User: The target is a DUF4258 domain-containing protein from Cyanophyceae.

Target sequence: MRRLGLAKLGFMGILFGINWLSMGQAWGQSIPRIKTGVMYPQVRQELLSRGWILLPNASLLESPRLKPLERYLLNQQGYSELYGCELSGVDLCAFRFQSRKGDVLEISTVHLSVTPDGTILSWTRRRPAK

Starting minibinder: DEAEEEILAEVLADFDVDEDEKEMLRLLIRLLRGQYEALGEREAARREIVRKLKDFVRKDPELFRRLARQQ

Folding the sequences together gives this model.
Amino acid sequence: MRRLGLAKLGFMGILFGINWLSMGQAWGQSIPRIKTGVMYPQVRQELLSRGWILLPNASLLESPRLKPLERYLLNQQGYSELYGCELSGVDLCAFRFQSRKGDVLEISTVHLSVTPDGTILSWTRRRPAK
Amino acid sequence: DEAEEEILAEVLADFDVDEDEKEMLRLLIRLLRGQYEALGEREAARREIVRKLKDFVRKDPELFRRLARQQ
Repeated sequence: MRRLGLAKLGFMGILFGINWLSMGQAWGQSIPRIKTGVMYPQVRQELLSRGWILLPNASLLESPRLKPLERYLLNQQGYSELYGCELSGVDLCAFRFQSRKGDVLEISTVHLSVTPDGTILSWTRRRPAK
Repeated sequence: DEAEEEILAEVLADFDVDEDEKEMLRLLIRLLRGQYEALGEREAARREIVRKLKDFVRKDPELFRRLARQQ
């Protein structure tokens, strides 16, 4: 018999604390009225007020070459939840939050010069693997 | 709207995309038009939006497909 699931063992050491975060499902942290086109700072403030936790990206913070938009968002605006930006014709960024249950909310934003802090494009909510 | 569909058709002249990808392009078109409205340059914005979206789909098709699937 073959065991093809062994490749997923690398995450086990990090995951013990996450199981305790799922206890609040009945009282669960709500997502504010996230809508396409809303300004990101407004959504950010609502998420924080509802107890969502900023989820920084250590790999981005250790990057030797932050893109100018990433530097602006991290250093000037203090959005430590920034996961990263892609400048592939449109300026797209991702921001991540974590609920007390361990759910990860990723918010994608579109940025132009007149809206440098971004407007909501889309979002996803995922429960961590466990 | 009909202007958004005309922009969409122009972008799709270069690409073959599925329904989720079309919907993501509609969303991007709406957002970009709204931002250019703040600049007061609606007519010039049309060409810029088409160019930006064609560049996006061409340069990073995997990111584009992932965003479309998340929606």

Reply: All structures and binding effects here are computed, not measured.

User: What verdict would you give L27V for binding the target?

Reply: Favourable; predicted binding goes up. In binder helix 2, Leu27 rests against target Thr36 and Leu121. The shorter valine only grazes them, and binder Leu31 also loses target Leu121, so the contacts don't explain the gain. This variant becomes the template, the design that further edits build on.

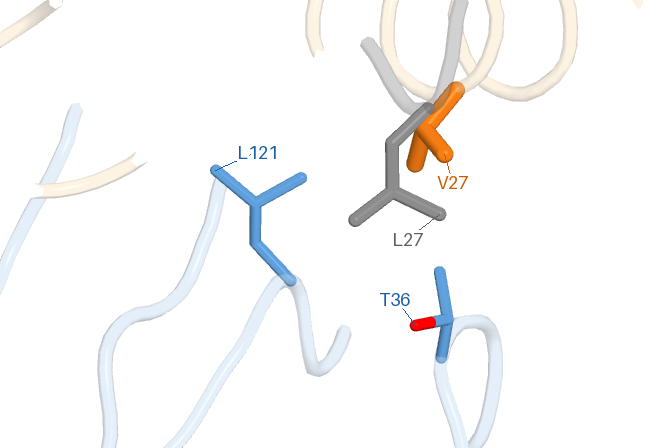
L27V beside target Thr36 and Leu121, with the old side chain gray, the new one orange and target residues blue. Here and below, any dashes link polar atoms that lie close in one sampled model; the description keeps to bonds found in a majority of the models.

User: Would you expect K52L to help this binder engage the target?

Reply: No, it is predicted to hinder engagement greatly. Lys52 in binder helix 3 lies against target Gly89, whereas leucine only brushes Gly89, Val90 and Leu112. Lysine's long, flexible chain may fit this loop better than a branched one.

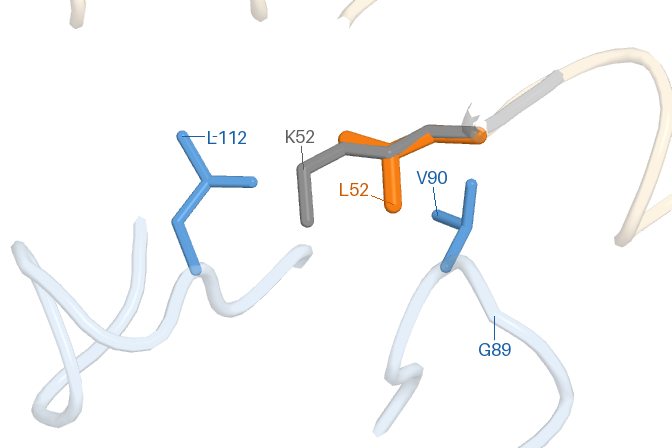
K52L near target Gly89, Val90 and Leu112, with the old binder overlaid on the new pose.

User: Is Q35Y+L39N+K52S predicted to improve on the template?

Reply: No, a large step backward. Binder Tyr35 keeps glutamine's packing against target Leu112 and Val114 but hydrogen-bonds to Ser113 instead of Thr115. The small, polar Asn39 and Ser52 largely give up the binder's packing from those positions on target Val114 and Gly89, which may contribute.

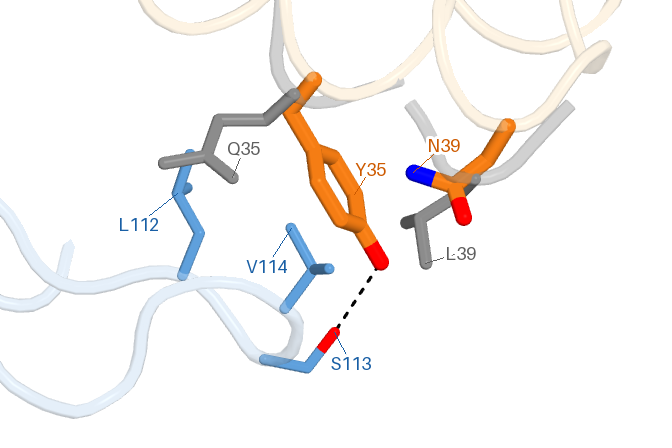
Q35Y+L39N near target Leu112, Ser113 and Val114, with the old binder overlaid on the new pose.

User: What is your verdict on V27L+K52I+D60E?

Reply: Unfavourable; predicted binding drops sharply. Binder Leu27 regains target Leu121, position 52 moves from target Gly89 to Val90, and binder Glu60 meets target Ser88. The whole pose shifts, and no single edit can be blamed.

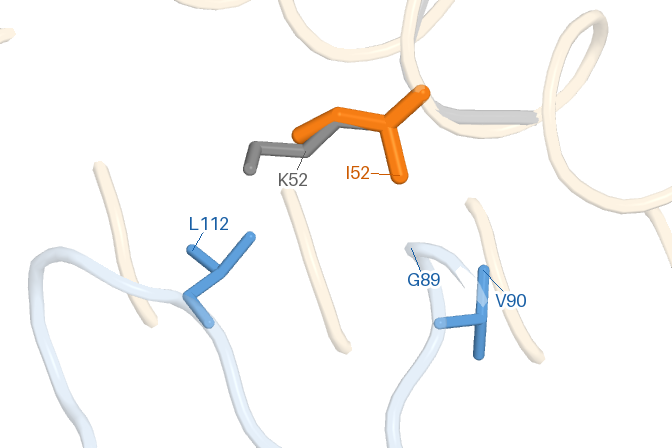
K52I near target Gly89, Val90 and Leu112, with the old binder overlaid on the new pose.

User: Would you expect L53I+L63Q to help?

Reply: No, predicted engagement is about the same. Binder position 53 loses a marginal contact with target Val90, and position 63 trades target Glu86 for Leu92. Binder Asp60 escapes the like charge of target Glu86, perhaps offsetting a lost backbone hydrogen bond to target Ser88. The template still carries only L27V.

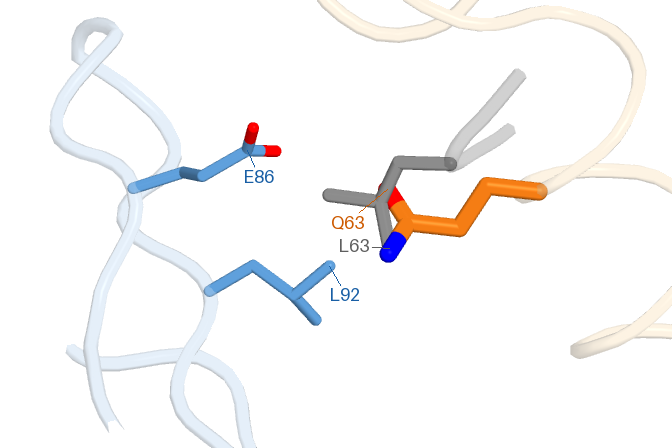
L63Q beside target Glu86 and Leu92.

User: Is L28Q+L63F+Q71S predicted to be an improvement?

Reply: No, it is far worse. In the template, Leu28 packs against target Leu121, Leu63 meets target Glu86, and Gln71 is peripheral. The variant has no reliable placement, so a penalty for making position 28 polar is only a guess.

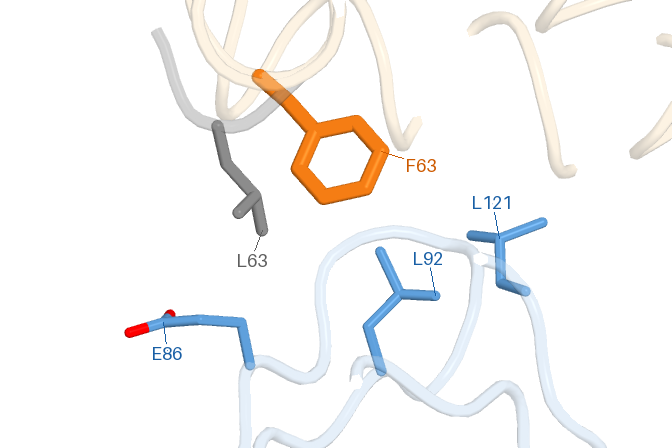
L63F near target Glu86, Leu92 and Leu121, with the variant overlaid on the earlier pose.

User: How would you judge L32E+Q35R?

Reply: Unfavourable; predicted binding falls steeply. Binder Leu32 and Gln35 both lean on target Leu112 in the template. Charges here may disrupt that packing, but the variant's pose is too uncertain to tell.

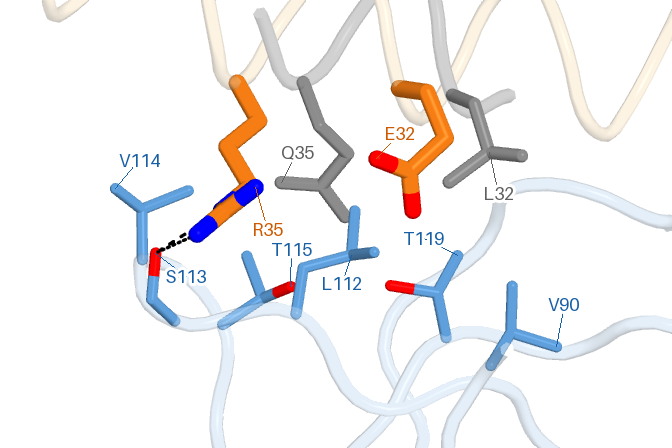
L32E+Q35R with target Val90, Leu112, Val114 and Thr115.

User: Should L28F+L31Y help the binder engage?

Reply: No, it is expected to hinder engagement severely. The two leucines contact target Leu121 and Thr36, respectively. Aromatic rings may be too bulky there, though no dependable pose emerges to show it.

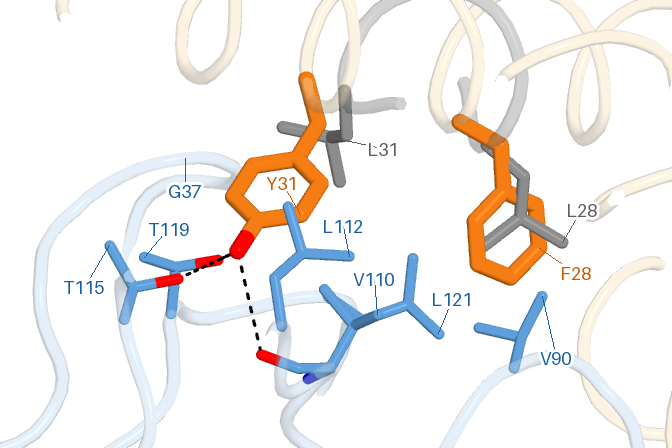
L28F+L31Y with target Val110, Leu112, Thr119 and Leu121.

User: Does L39M+D60I+Q70R improve on the template?

Reply: No, a predicted step backward. Binder Met39 retains target Val114, and Ile60 replaces a like-charge pairing with packing against target Glu86 and Ser88. However, binder Arg70 loses glutamine's contact with target Thr124, one possible cost.

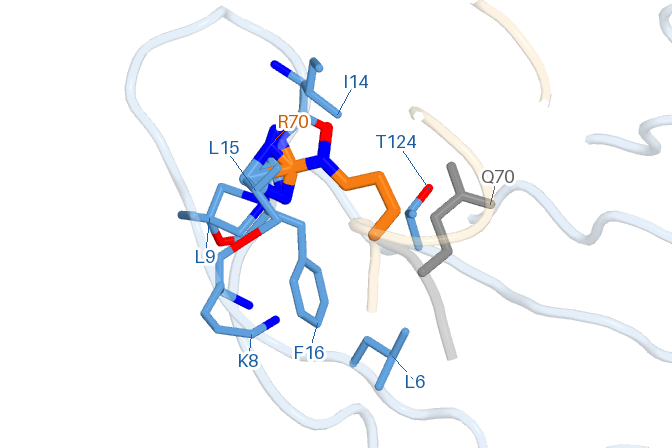
Q70R with target residues including Leu6, Phe16 and Thr124, with the old binder overlaid on the new pose.

User: What verdict does L67F+Q71M get?

Reply: Unfavourable; predicted binding goes down. Binder Leu67 skims several target strand residues, while phenylalanine settles on Leu92. Binder position 71 stays peripheral, and Gln35 loses target Val114. These changes offer no clear cause.

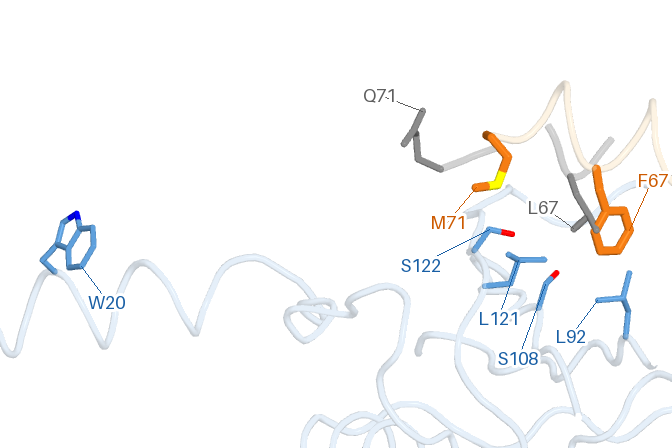
L67F+Q71M with target Leu92, Ser108, Leu121 and Ser122.

User: Would you expect D55E+L63E to help?

Reply: No, it is predicted to hinder engagement. Binder Glu55 reaches target Ser88 and Gly89 better than aspartate does, and binder Arg66 gains a salt bridge to target Glu106. But binder Glu63 loses leucine's contact with target Glu86, plausibly through charge repulsion.

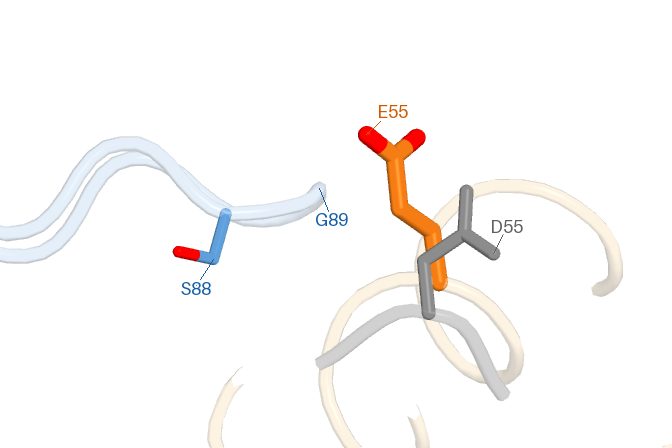
D55E beside target Ser88 and Gly89.

User: Is L28V+Q35K+L39Y predicted to beat the template?

Reply: No, it falls far behind. The edits replace side chains that contact target Leu121, Leu112, Val114 and Thr115. Without a trustworthy pose for the variant, the cause stays unresolved.

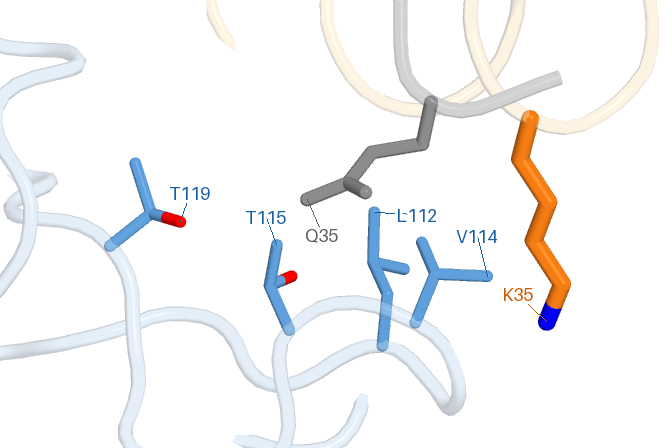
Q35K with target Leu112, Val114, Thr115 and Thr119.

User: What verdict would you give L31I+A44I+D60N?

Reply: Favourable; predicted binding rises. Where binder Leu31 packs only against target Thr36, isoleucine also reaches Val110, Thr119 and Leu121. Binder Asn60 removes a negative charge near target Glu86 and hydrogen-bonds to Ser88. Binder Gln35 gains hydrogen bonds to target Thr119 and the Val110 backbone, while position 44 stays off the interface. Both packing and charge relief may contribute, though neither is isolated. This becomes the template.

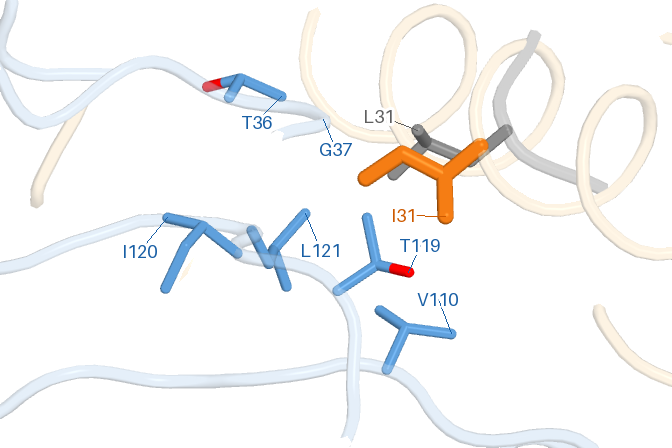
L31I beside target Thr36, Val110, Thr119 and Leu121.

User: Would you expect I49V to help engagement?

Reply: No, it is predicted to hurt badly. Neither side chain makes lasting contact with the target, so the contacts don't explain this. Isoleucine's extra carbon may support the binder's own fold.

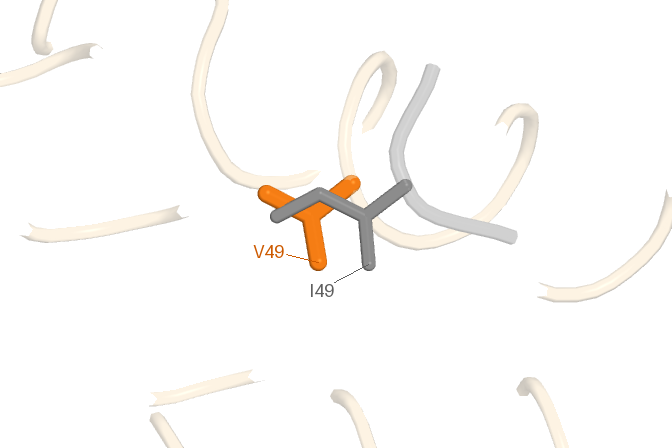
I49V, with no target residue close enough to draw.

User: Is I7L+M24I+Q70R an improvement on the template?

Reply: No, a predicted setback. Binder position 7 remains off the interface, and position 24 keeps target Leu121. Binder Arg70 retains target Thr124, adding a salt bridge to Glu106 and a hydrogen bond to Ser108. These attractive contacts leave the decline unexplained.

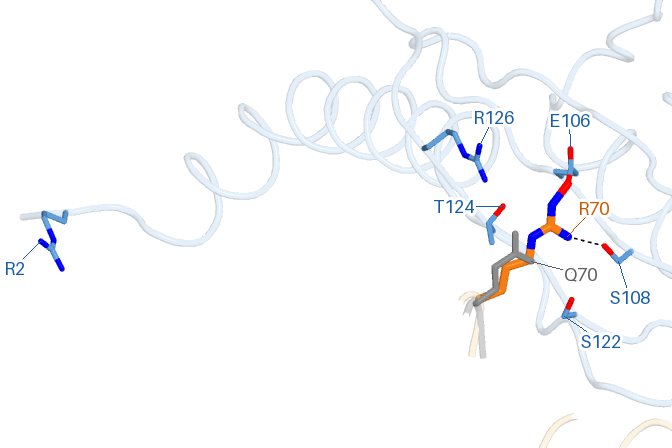
Q70R beside target Glu106, Ser108 and Thr124.

User: How would you judge L32F?

Reply: Unfavourable; predicted binding drops greatly. Phenylalanine presses against target Val90, Val110 and Leu112, which leucine only grazes in this template. Meanwhile, binder Leu28, Gln35 and Lys52 lose their respective contacts with target Leu121, the Val110 backbone and Gly89. The ring may wedge its neighbours out of place.

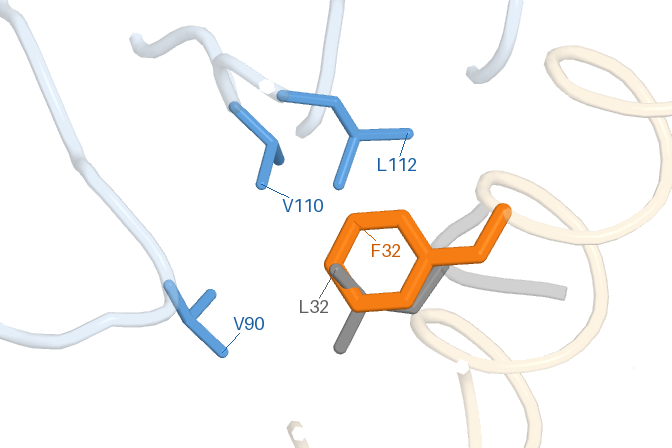
L32F beside target Val90, Val110 and Leu112.

User: Would you expect Q35E+D55E to help?

Reply: Yes, it is predicted to help. Binder Glu35 exchanges glutamine's hydrogen bonds to target Val110 and Thr119 for bonds to the Ser113 side chain and the backbone of Ser113 and Val114. A carboxylate plausibly suits this loop's hydroxyl and amide donors. Binder Glu55 keeps target Gly89 and adds Ser88. Elsewhere, binder Gln70 gains hydrogen bonds to target Ser108 and Ser122, while binder Ile31 loses target Thr36 and Leu121. Neither edit can take sole credit, and both join the template.

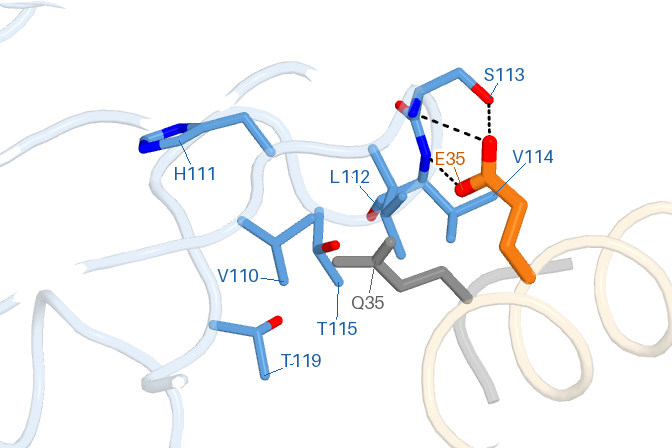
Q35E beside target Val110, Leu112, Ser113, Val114 and Thr119.

User: Which design is best overall?

Reply: The one carrying L27V+L31I+Q35E+A44I+D55E+D60N. It is predicted to bind far better than the start, with a confidently modelled interface.

Final sequence: DEAEEEILAEVLADFDVDEDEKEMLRVLIRILRGEYEALGEREIARREIVRKLKEFVRKNPELFRRLARQQ

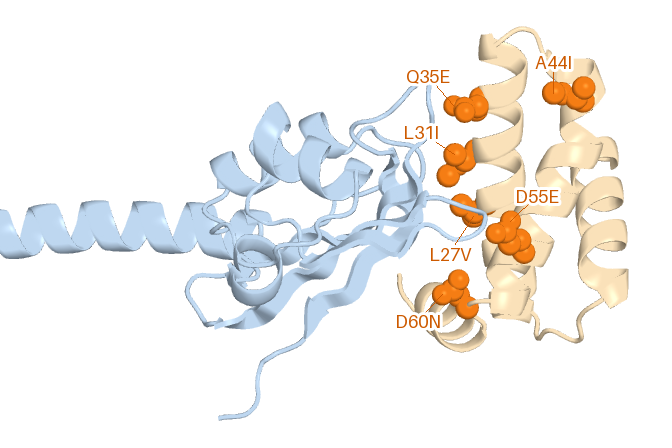
The final complex, with the target pale blue, the binder pale orange and side chains that differ from the start as orange spheres.

User: What does this target want from a binder?

Reply: The predictions favour a nonpolar, non-aromatic face on binder helix 2: Met24 and Leu28 on target Leu121, Val27 on target Thr36, Ile31 on target Val110, and Leu39 on target Val114. Alongside it, binder Glu35 accepts hydrogen bonds from the target's Ser113 loop.

Around target Ser88 and Gly89, they favour the binder's long Lys52 and Glu55 and a neutral, hydrogen-bonding Asn60. Binder Phe56 covers target Val90 and Leu92, while binder Leu63 and Leu67 meet target Glu86 and Leu121. At the binder's tail, Gln70 hydrogen-bonds to target serines, and Gln71 pairs backbones with target Trp123.

The clearest things to avoid are L32F, I49V and K52L, each strongly disfavoured alone. From combined edits, and so less certainly, the predictions also discourage replacing binder Leu28, or placing tyrosine at 31, a positive or aromatic residue at 35, glutamate at 32 or 63, or arginine at 70.